# Nanobody variants against a fungal 3-oxoacyl-[acyl-carrier-protein] reductase

The starting design was a nanobody (VHH) modelled against a helix and neighbouring loops of a 3-oxoacyl-[acyl-carrier-protein] reductase from Dikarya. All structures and binding outcomes here were computed, not measured.

Target sequence: MGDYALPLSGKVAVVTGGSRSIGEAIAMELARRGATVVITHVSARSEAHVKEICARIEALPHKPSAHSIRVDLSTLSAPEQVTSSLLEWRGKDLSIDILVNNAGVERVKGLGEISVDDYDTVFNLNVRGVILLTQALLPYLNKNGRIINIGSVGGRSAFKDLSLYCASKAALEGLTRSWAAELGGNGITVNCVAPGPVPSELLDNIPKEIVEMQKTTTPLENRLGTTEEIGNIVAGLAGRDGAWITGQVISASGGWAVY

Starting nanobody: DVQLVESGGGLVQPGGSLRLSCAASGFTYSIDSMGWFRQAPGKEREFIGAINIRSGKKFYAVSEWGRFTISRDNSKNTLYLQMNSLRPEDTAVYYCAALEMRSDGASGSLLYWGQGTLVTVSS

The predicted pose of the binder on its target:
Amino acid sequence: MGDYALPLSGKVAVVTGGSRSIGEAIAMELARRGATVVITHVSARSEAHVKEICARIEALPHKPSAHSIRVDLSTLSAPEQVTSSLLEWRGKDLSIDILVNNAGVERVKGLGEISVDDYDTVFNLNVRGVILLTQALLPYLNKNGRIINIGSVGGRSAFKDLSLYCASKAALEGLTRSWAAELGGNGITVNCVAPGPVPSELLDNIPKEIVEMQKTTTPLENRLGTTEEIGNIVAGLAGRDGAWITGQVISASGGWAVY
Amino acid sequence: DVQLVESGGGLVQPGGSLRLSCAASGFTYSIDSMGWFRQAPGKEREFIGAINIRSGKKFYAVSEWGRFTISRDNSKNTLYLQMNSLRPEDTAVYYCAALEMRSDGASGSLLYWGQGTLVTVSS
């Protein structure tokens, strides 16, 4: 018997970069809505925190399953590593309903200081990694599935010294449109959620003068968004309420950027 | 890089008015807002208000209830602070600031500061 309070009951979600910040909030909210979640993370140092996230998920009243995969998605071997881990976990019954491509990295470099290594760092994860993983998981993606690419308002706006990052997030918008056109026949939607700036640290660690100056940044409530607000938006798109939205870049920025 | 130069400070009698200017240069698309702060002797720097560069949205500290008005001349890249009904307690060094936003919000953001202009309110 389905529970209308759990709109993602029976769904399997993969969230890349799910060990902190926006990725953690997405994984938690998908699980709160009934999904089984798989989180990827890259470092041994995040292992303890990832275990804690999985335990919090499994402790929810409806007892969803959680699984984690340690993998560097910037590598050419990562798609096979993820696929193999998923098959070991689920066997030949592996199916995926929701793929959230959230893992990403930035490099702060002004034009004239950009190296090939800077390019590889950003593009191998933010663009190539997304392409290769999505391709590898496509055979397991169910009808009426969801691909949600986590972009940035930086895909259409300027952040000084972040040209590689901004370019990589703009590339995701193009991938989103093309994949929506290719996959729509199976009821699969493909969208990009473009967050505005969201604090990566506790407010107490941010100079008060910066916090005050940001009162004009976002029309909605004169504040930055939270990771939980982004998680809610992604989880909403992942469910049936998102079924007629595809190929879109959704500015999740409280009006900081309007598309 | 962003450079900010304040002017217009000086001595004024209580109840008087003063208009401060902040000439800005070196702006990039990353600059989100400009604003005014002040620092009285022995006190911490105090926020007055700010204006968003793209939208023109303004925000004022509650303590400034209509006495101070921020405006900007986009063609001259100049920020203004109009101060009316001045009181001795408004005596301070007034600073112009510009906020550069980073993709990770406040944690990576930077403030650029001018050198300040002194306002003295006394009879």
């Amino acid at each position: 018997m389905g529970d209308y309070a759990l709109p993602l009951s029976g769904k399997v979600a993969v969230v890349t970069g799910g060990s902190r910040s926006i990725g953690e909030a997405i994984a938690m909210e998908l699980a709160r809505r009934g999904a089984t979640v798989v989180i990827t993370h890259v470092s041994a140092r995040s292992e303890a925190h990832v275990k804690e996230i999985c335990a919090r998920i499994e402790a929810l009243p409806h007892k969803p399953s959680a699984h984690s995969i340690r993998v560097d998605l910037s590598t050419l071997s990562a798609p096979e590593q993820v696929t193999s881990s998923l098959l070991e976990w689920r066997g030949k019954d592996l199916s995926i309903d929701i793929l959230v491509n959230n893992a990403g990295v930035e490099r702060v470099k002004g034009l004239g200081e950009i190296s090939v290594d800077d390019y590889d760092t950003v593009f191998n994860l933010n663009v190539r990694g997304v392409i290769l993983l999505t391709q590898a998981l496509l055979p397991y993606l169910n009808k009426n599935g969801r691909i949600i690419n986590i972009g940035s308002v930086g895909g259409r706006s300027a952040f000084k010294d972040l040209s590689l990052y901004c370019a990589s997030k703009a590339a995701l918008e193009g991938l989103t449109r093309s994949w929506a056109a290719e996959l729509g026949g199976n009821g699969i939607t493909v969208n990009c959620v473009a967050p505005g700036p969201v604090p990566s640290e506790l407010l107490d660690n941010i100079p008060k003068e910066i916090v005050e100056m940001q009162k004009t940044t976002t029309p909605l409530e004169n504040r930055l968004g939270t990771t939980e607000e982004i998680g809610n938006i992604v989880a909403g798109l992942a469910g049936r309420d998102g079924a007629w939205i595809t190929g879109q870049v959704i500015s999740a920025s409280g009006g900081w950027a309007v598309y | 890089d962003v450079q900010l130069v304040e002017s217009g400070g000086g001595l004024v009698q209580p109840g008087g008015s003063l208009r401060l200017s902040c000439a800005a240069s070196g702006f990039t698309y990353s600059i989100d807002s400009m604003g005014w702060f002040r620092q009285a002797p022995g006190k911490e720097r105090e926020f007055i208000g700010a204006i968003n560069i793209r939208s023109g949205k303004k925000f004022y500290a509650v303590s400034e209830w209509g006495r101070f008005t921020i405006s900007r001349d986009n063609s001259k890249n100049t920020l203004y602070l109009q101060m009316n009904s001045l009181r001795p307690e408004d005596t301070a060094v007034y600073y112009c600031a510009a906020l550069e936003m980073r993709s990770d919000g406040a944690s990576g953001s930077l403030l650029y500061w001018g050198q300040g202009t002194l306002v003295t309110v006394s009879s």

Residues are numbered sequentially along each chain, not by an antibody scheme. The target helix spanning K208 to T217 lay against the binder's S33 in CDR1, N52 in CDR2, L99 and L111 in CDR3, and framework aromatics F37, F47 and W113. CDR1 and CDR3 also reached the target loop from A158 to K160, while the binder's D104 sat near the like-charged target E106.

## 1. S to K at position 109

This CDR3 variant was predicted to bind far more weakly than the start. S109 had only grazed target I210 and Q214, and with lysine no reliable complex emerged. The long, charged side chain probably lacked room beside the helix.

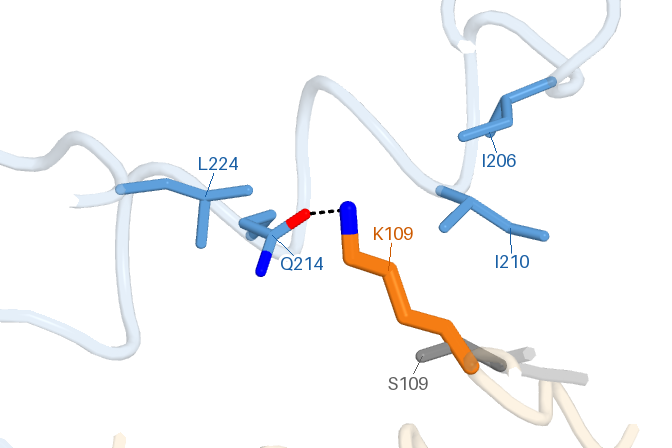
S to K at position 109, with the old side chain gray, the new one orange, and target I206, I210, Q214 and L224 blue. Only one of the repeated predictions is pictured each time, with dashes for its possible hydrogen bonds; the description keeps to bonds found in a majority of the models.

## 2. G to R at position 108

Arginine at this CDR3 position was expected to enhance affinity and was carried forward. Glycine had made no consistent contact, whereas R108 formed a salt bridge with target E106. A positive charge may also have eased repulsion between E106 and the binder's D104. The gain came despite a lost hydrogen bond from binder D32 to target T217.

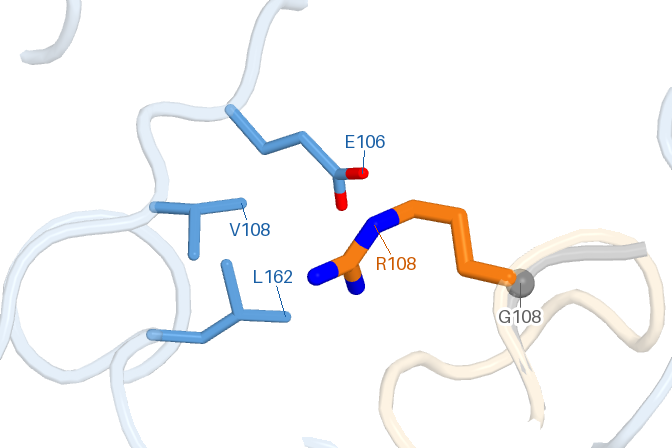
G to R at position 108, beside target E106, V108 and L162.

## 3. S to W at position 33

The calculation strongly disfavored this CDR1 substitution relative to the best design so far. Serine had hydrogen-bonded to the backbone of target M213, and the tryptophan variant could not be placed with confidence. A site so near the target's main chain likely could not accommodate an indole ring.

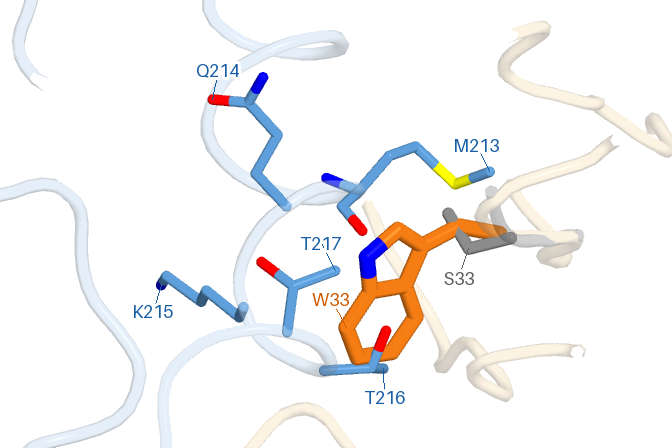
S to W at position 33, laid onto the earlier design's pose beside target M213 through T217.

## 4. L to H at position 111

Histidine here in CDR3 was expected to reduce affinity sharply. Leucine had nestled against target E209, I210 and M213, but the variant found no convincing binding mode. A polar ring was plausibly a poor partner for the hydrophobic side chains of I210 and M213.

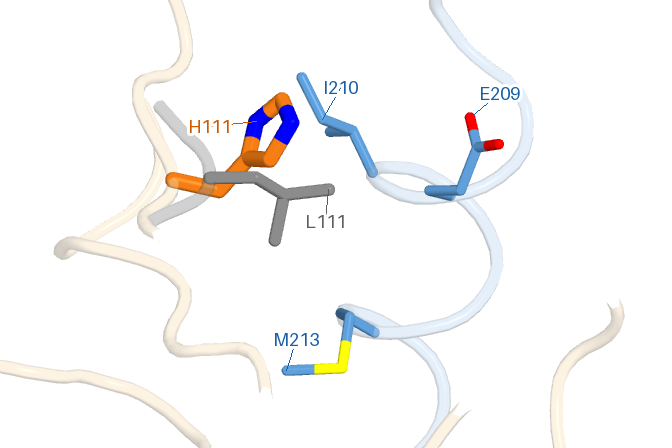
L to H at position 111, superimposed on the earlier design's pose with target E209, I210 and M213.

## 5. S to H at position 33

Much weaker binding was predicted for this variant. Histidine can form hydrogen bonds, yet no dependable pose replaced the one in which serine met the target's M213 backbone. Polarity alone apparently could not make up for the added bulk.

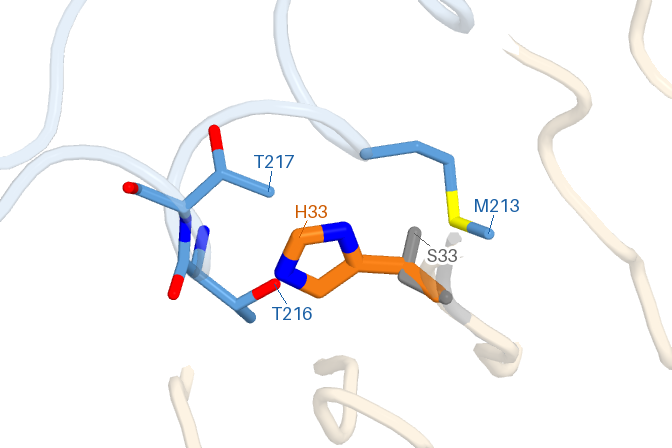
S to H at position 33, laid onto the earlier design's pose near target M213, T216 and T217.

## 6. S to L at position 33

Leucine was heavily disfavored by the calculation. It removed the hydroxyl suited to bonding with the target's M213 backbone and left the complex uncertain. Aromatic, polar and aliphatic replacements had now fared alike, but all were larger than serine, so crowding could not be separated from loss of the bond.

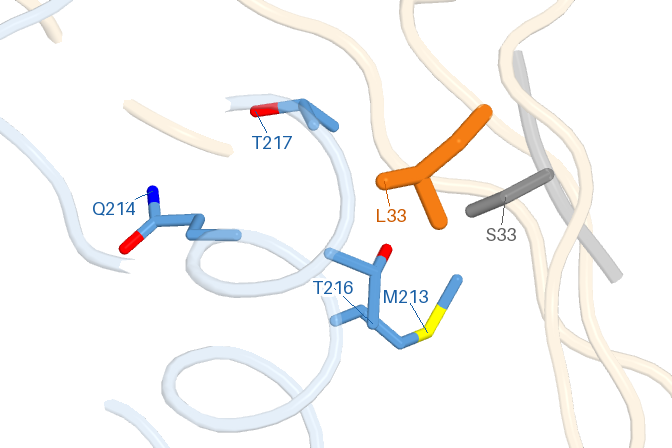
S to L at position 33, with target M213, Q214, T216 and T217.

## 7. R to H at position 108

This variant was predicted to bind more weakly, so arginine stayed. The salt bridge to target E106 dwindled to a glancing contact, and binder D104 lost its packing against target F159, although binder D32 regained its bond to target T217. Histidine, shorter and mostly neutral, presumably lacked the reach and charge to pair with the glutamate.

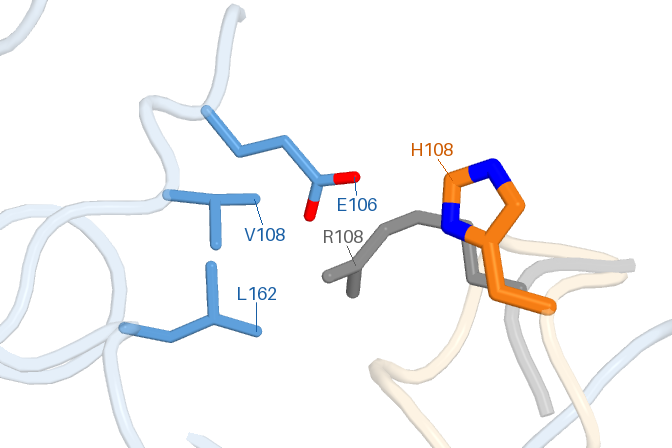
R to H at position 108, near target E106, V108 and L162.

## 8. L to Y at position 111

A large loss of affinity was expected with tyrosine. Leucine's fit against target E209, I210 and M213 gave way to an unreliable pose. Together with the histidine result, this suggested that the helix face suited an aliphatic side chain better than a rigid ring bearing polar atoms.

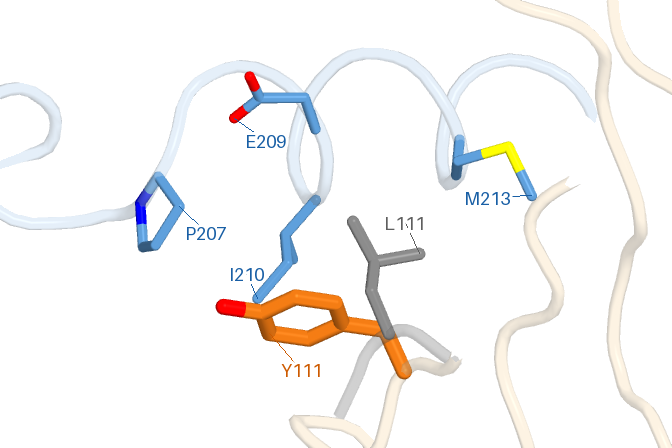
L to Y at position 111, overlaid on the earlier design's pose with target P207, E209, I210 and M213.

## 9. K to R at position 57

The calculation favored this CDR2 substitution, which joined R108 in the best design so far. In the preceding model, lysine had only skimmed target T216, T218, P219 and N222. Arginine hydrogen-bonded to N222 and the backbones of K215 and T216, and rested against P219. With charge unchanged, the benefit plausibly came from its flat, donor-rich guanidinium group. A salt bridge also appeared between binder R45 and target E209.

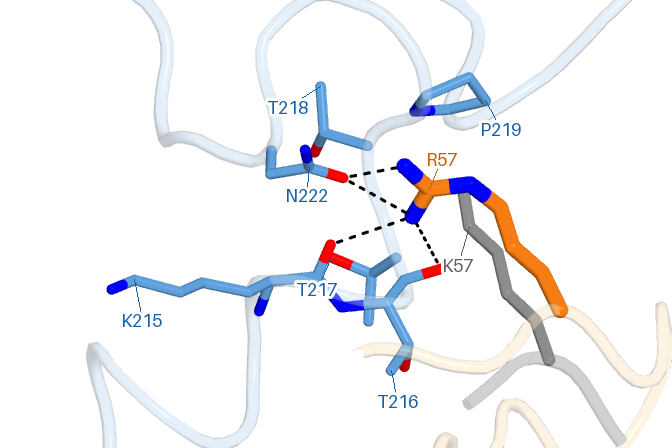
K to R at position 57, beside target K215 through P219 and N222.

## 10. Y to D at position 29

Aspartate at this CDR1 site was expected to reduce affinity. Tyrosine had leaned on target A158, which the short, charged replacement scarcely reached, so lost nonpolar contact was a likely cause. Elsewhere, binder R45 lost its salt bridge to target E209, and binder R57 its hydrogen bond to target N222.

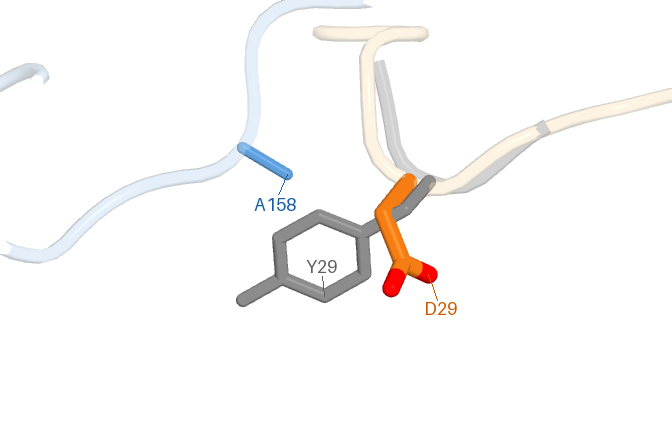
Y to D at position 29, next to target A158.

## 11. S to W at position 30

This CDR1 variant was predicted to bind more tightly and became the best design so far. Serine had by then only brushed target A158 and K160, whereas tryptophan spread across A158, F159 and K160. That broader coverage apparently outweighed the loss of binder Y29's packing with target A158, D32's with T217, and R45's salt bridge with E209.

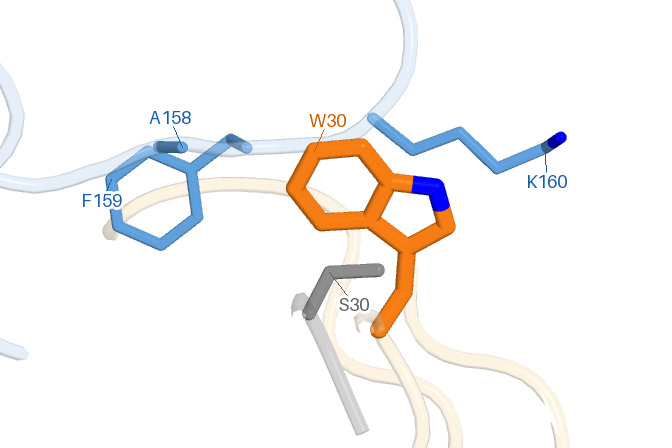
S to W at position 30, with target A158, F159 and K160.

## 12. A to T at position 106

Predicted binding was essentially unchanged by this CDR3 substitution, and alanine was kept. Threonine retained the contact with target I206 and also reached L224. Binder D32 again met target T217, and binder R108 hydrogen-bonded to the target's K160 backbone. The contacts did not explain why these additions brought no advantage.

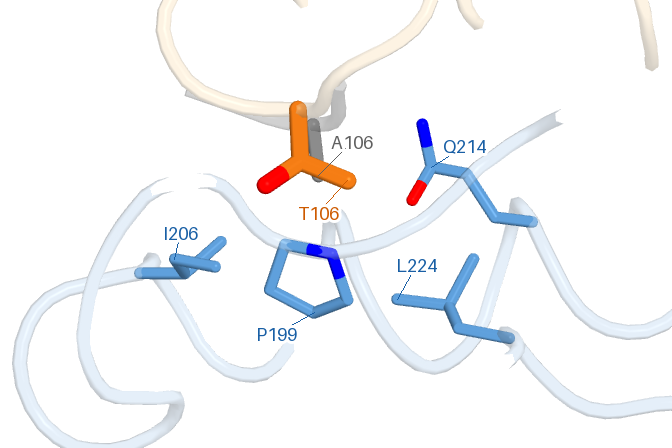
A to T at position 106, among target P199, I206, Q214 and L224.

## 13. F to K at position 59

Lysine at this CDR2 position was disfavored by the calculation. Both side chains lay against target K215 and N222, but lysine may have suffered repulsion from K215. Binder S33 also lost its hydrogen bond to the target's M213 backbone, while binder R57 recovered its bond to N222.

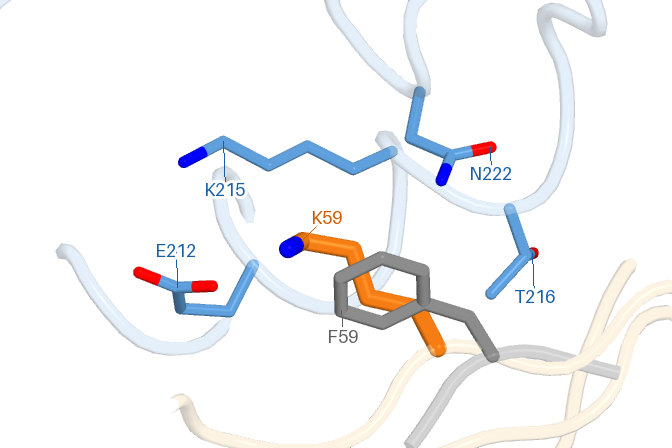
F to K at position 59, near target E212, K215, T216 and N222.

## 14. R to D at position 102

This CDR3 charge reversal was predicted to bind far more weakly. Arginine had lain against target K160, and with aspartate no trustworthy complex was obtained. Simple charge pairing would have suggested the opposite, so arginine's length or its influence on loop shape may have mattered more.

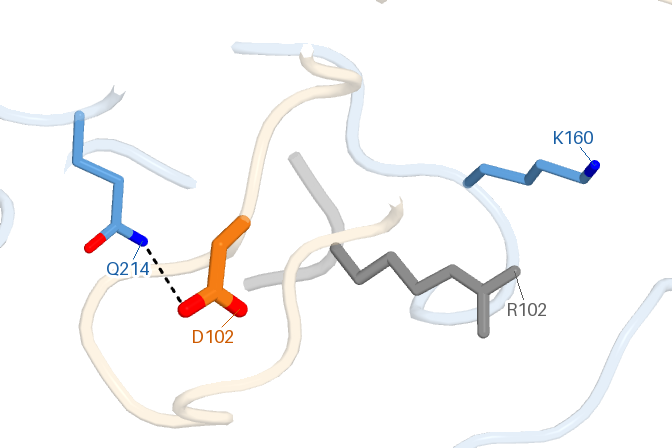
R to D at position 102, with target K160 and Q214.

## The best design and what the target favored

The best design overall combined G to R at position 108, K to R at position 57 and S to W at position 30. It was predicted to bind far more tightly than the start, with moderate confidence in the modelled interface.

Final nanobody: DVQLVESGGGLVQPGGSLRLSCAASGFTYWIDSMGWFRQAPGKEREFIGAINIRSGRKFYAVSEWGRFTISRDNSKNTLYLQMNSLRPEDTAVYYCAALEMRSDGASRSLLYWGQGTLVTVSS

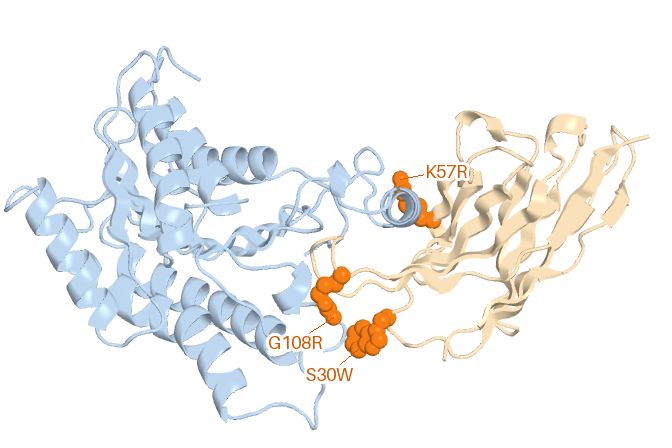
The whole final complex, with the target pale blue, the binder pale orange and the side chains that differ from the start as orange spheres.

The predictions favored a hydrophobic cradle for the target helix, formed by binder F37, F47, L99, L111 and W113, with a small serine at position 33 meeting the helix backbone. In the final model, binder D104, S107 and S109 added hydrogen bonds.

Around this core, the calculation preferred tryptophan at binder position 30, over the target's A158 to K160 loop, and arginine at 57 and 108. The arginines' polar contacts varied between models: in the final one, R57 simply lay against target P219, and R108 against target V108.

The predictions argued against bulkier residues at binder position 33, histidine or tyrosine at 111, histidine at 108, lysine at 59 or 109, and aspartate in place of Y29 or R102.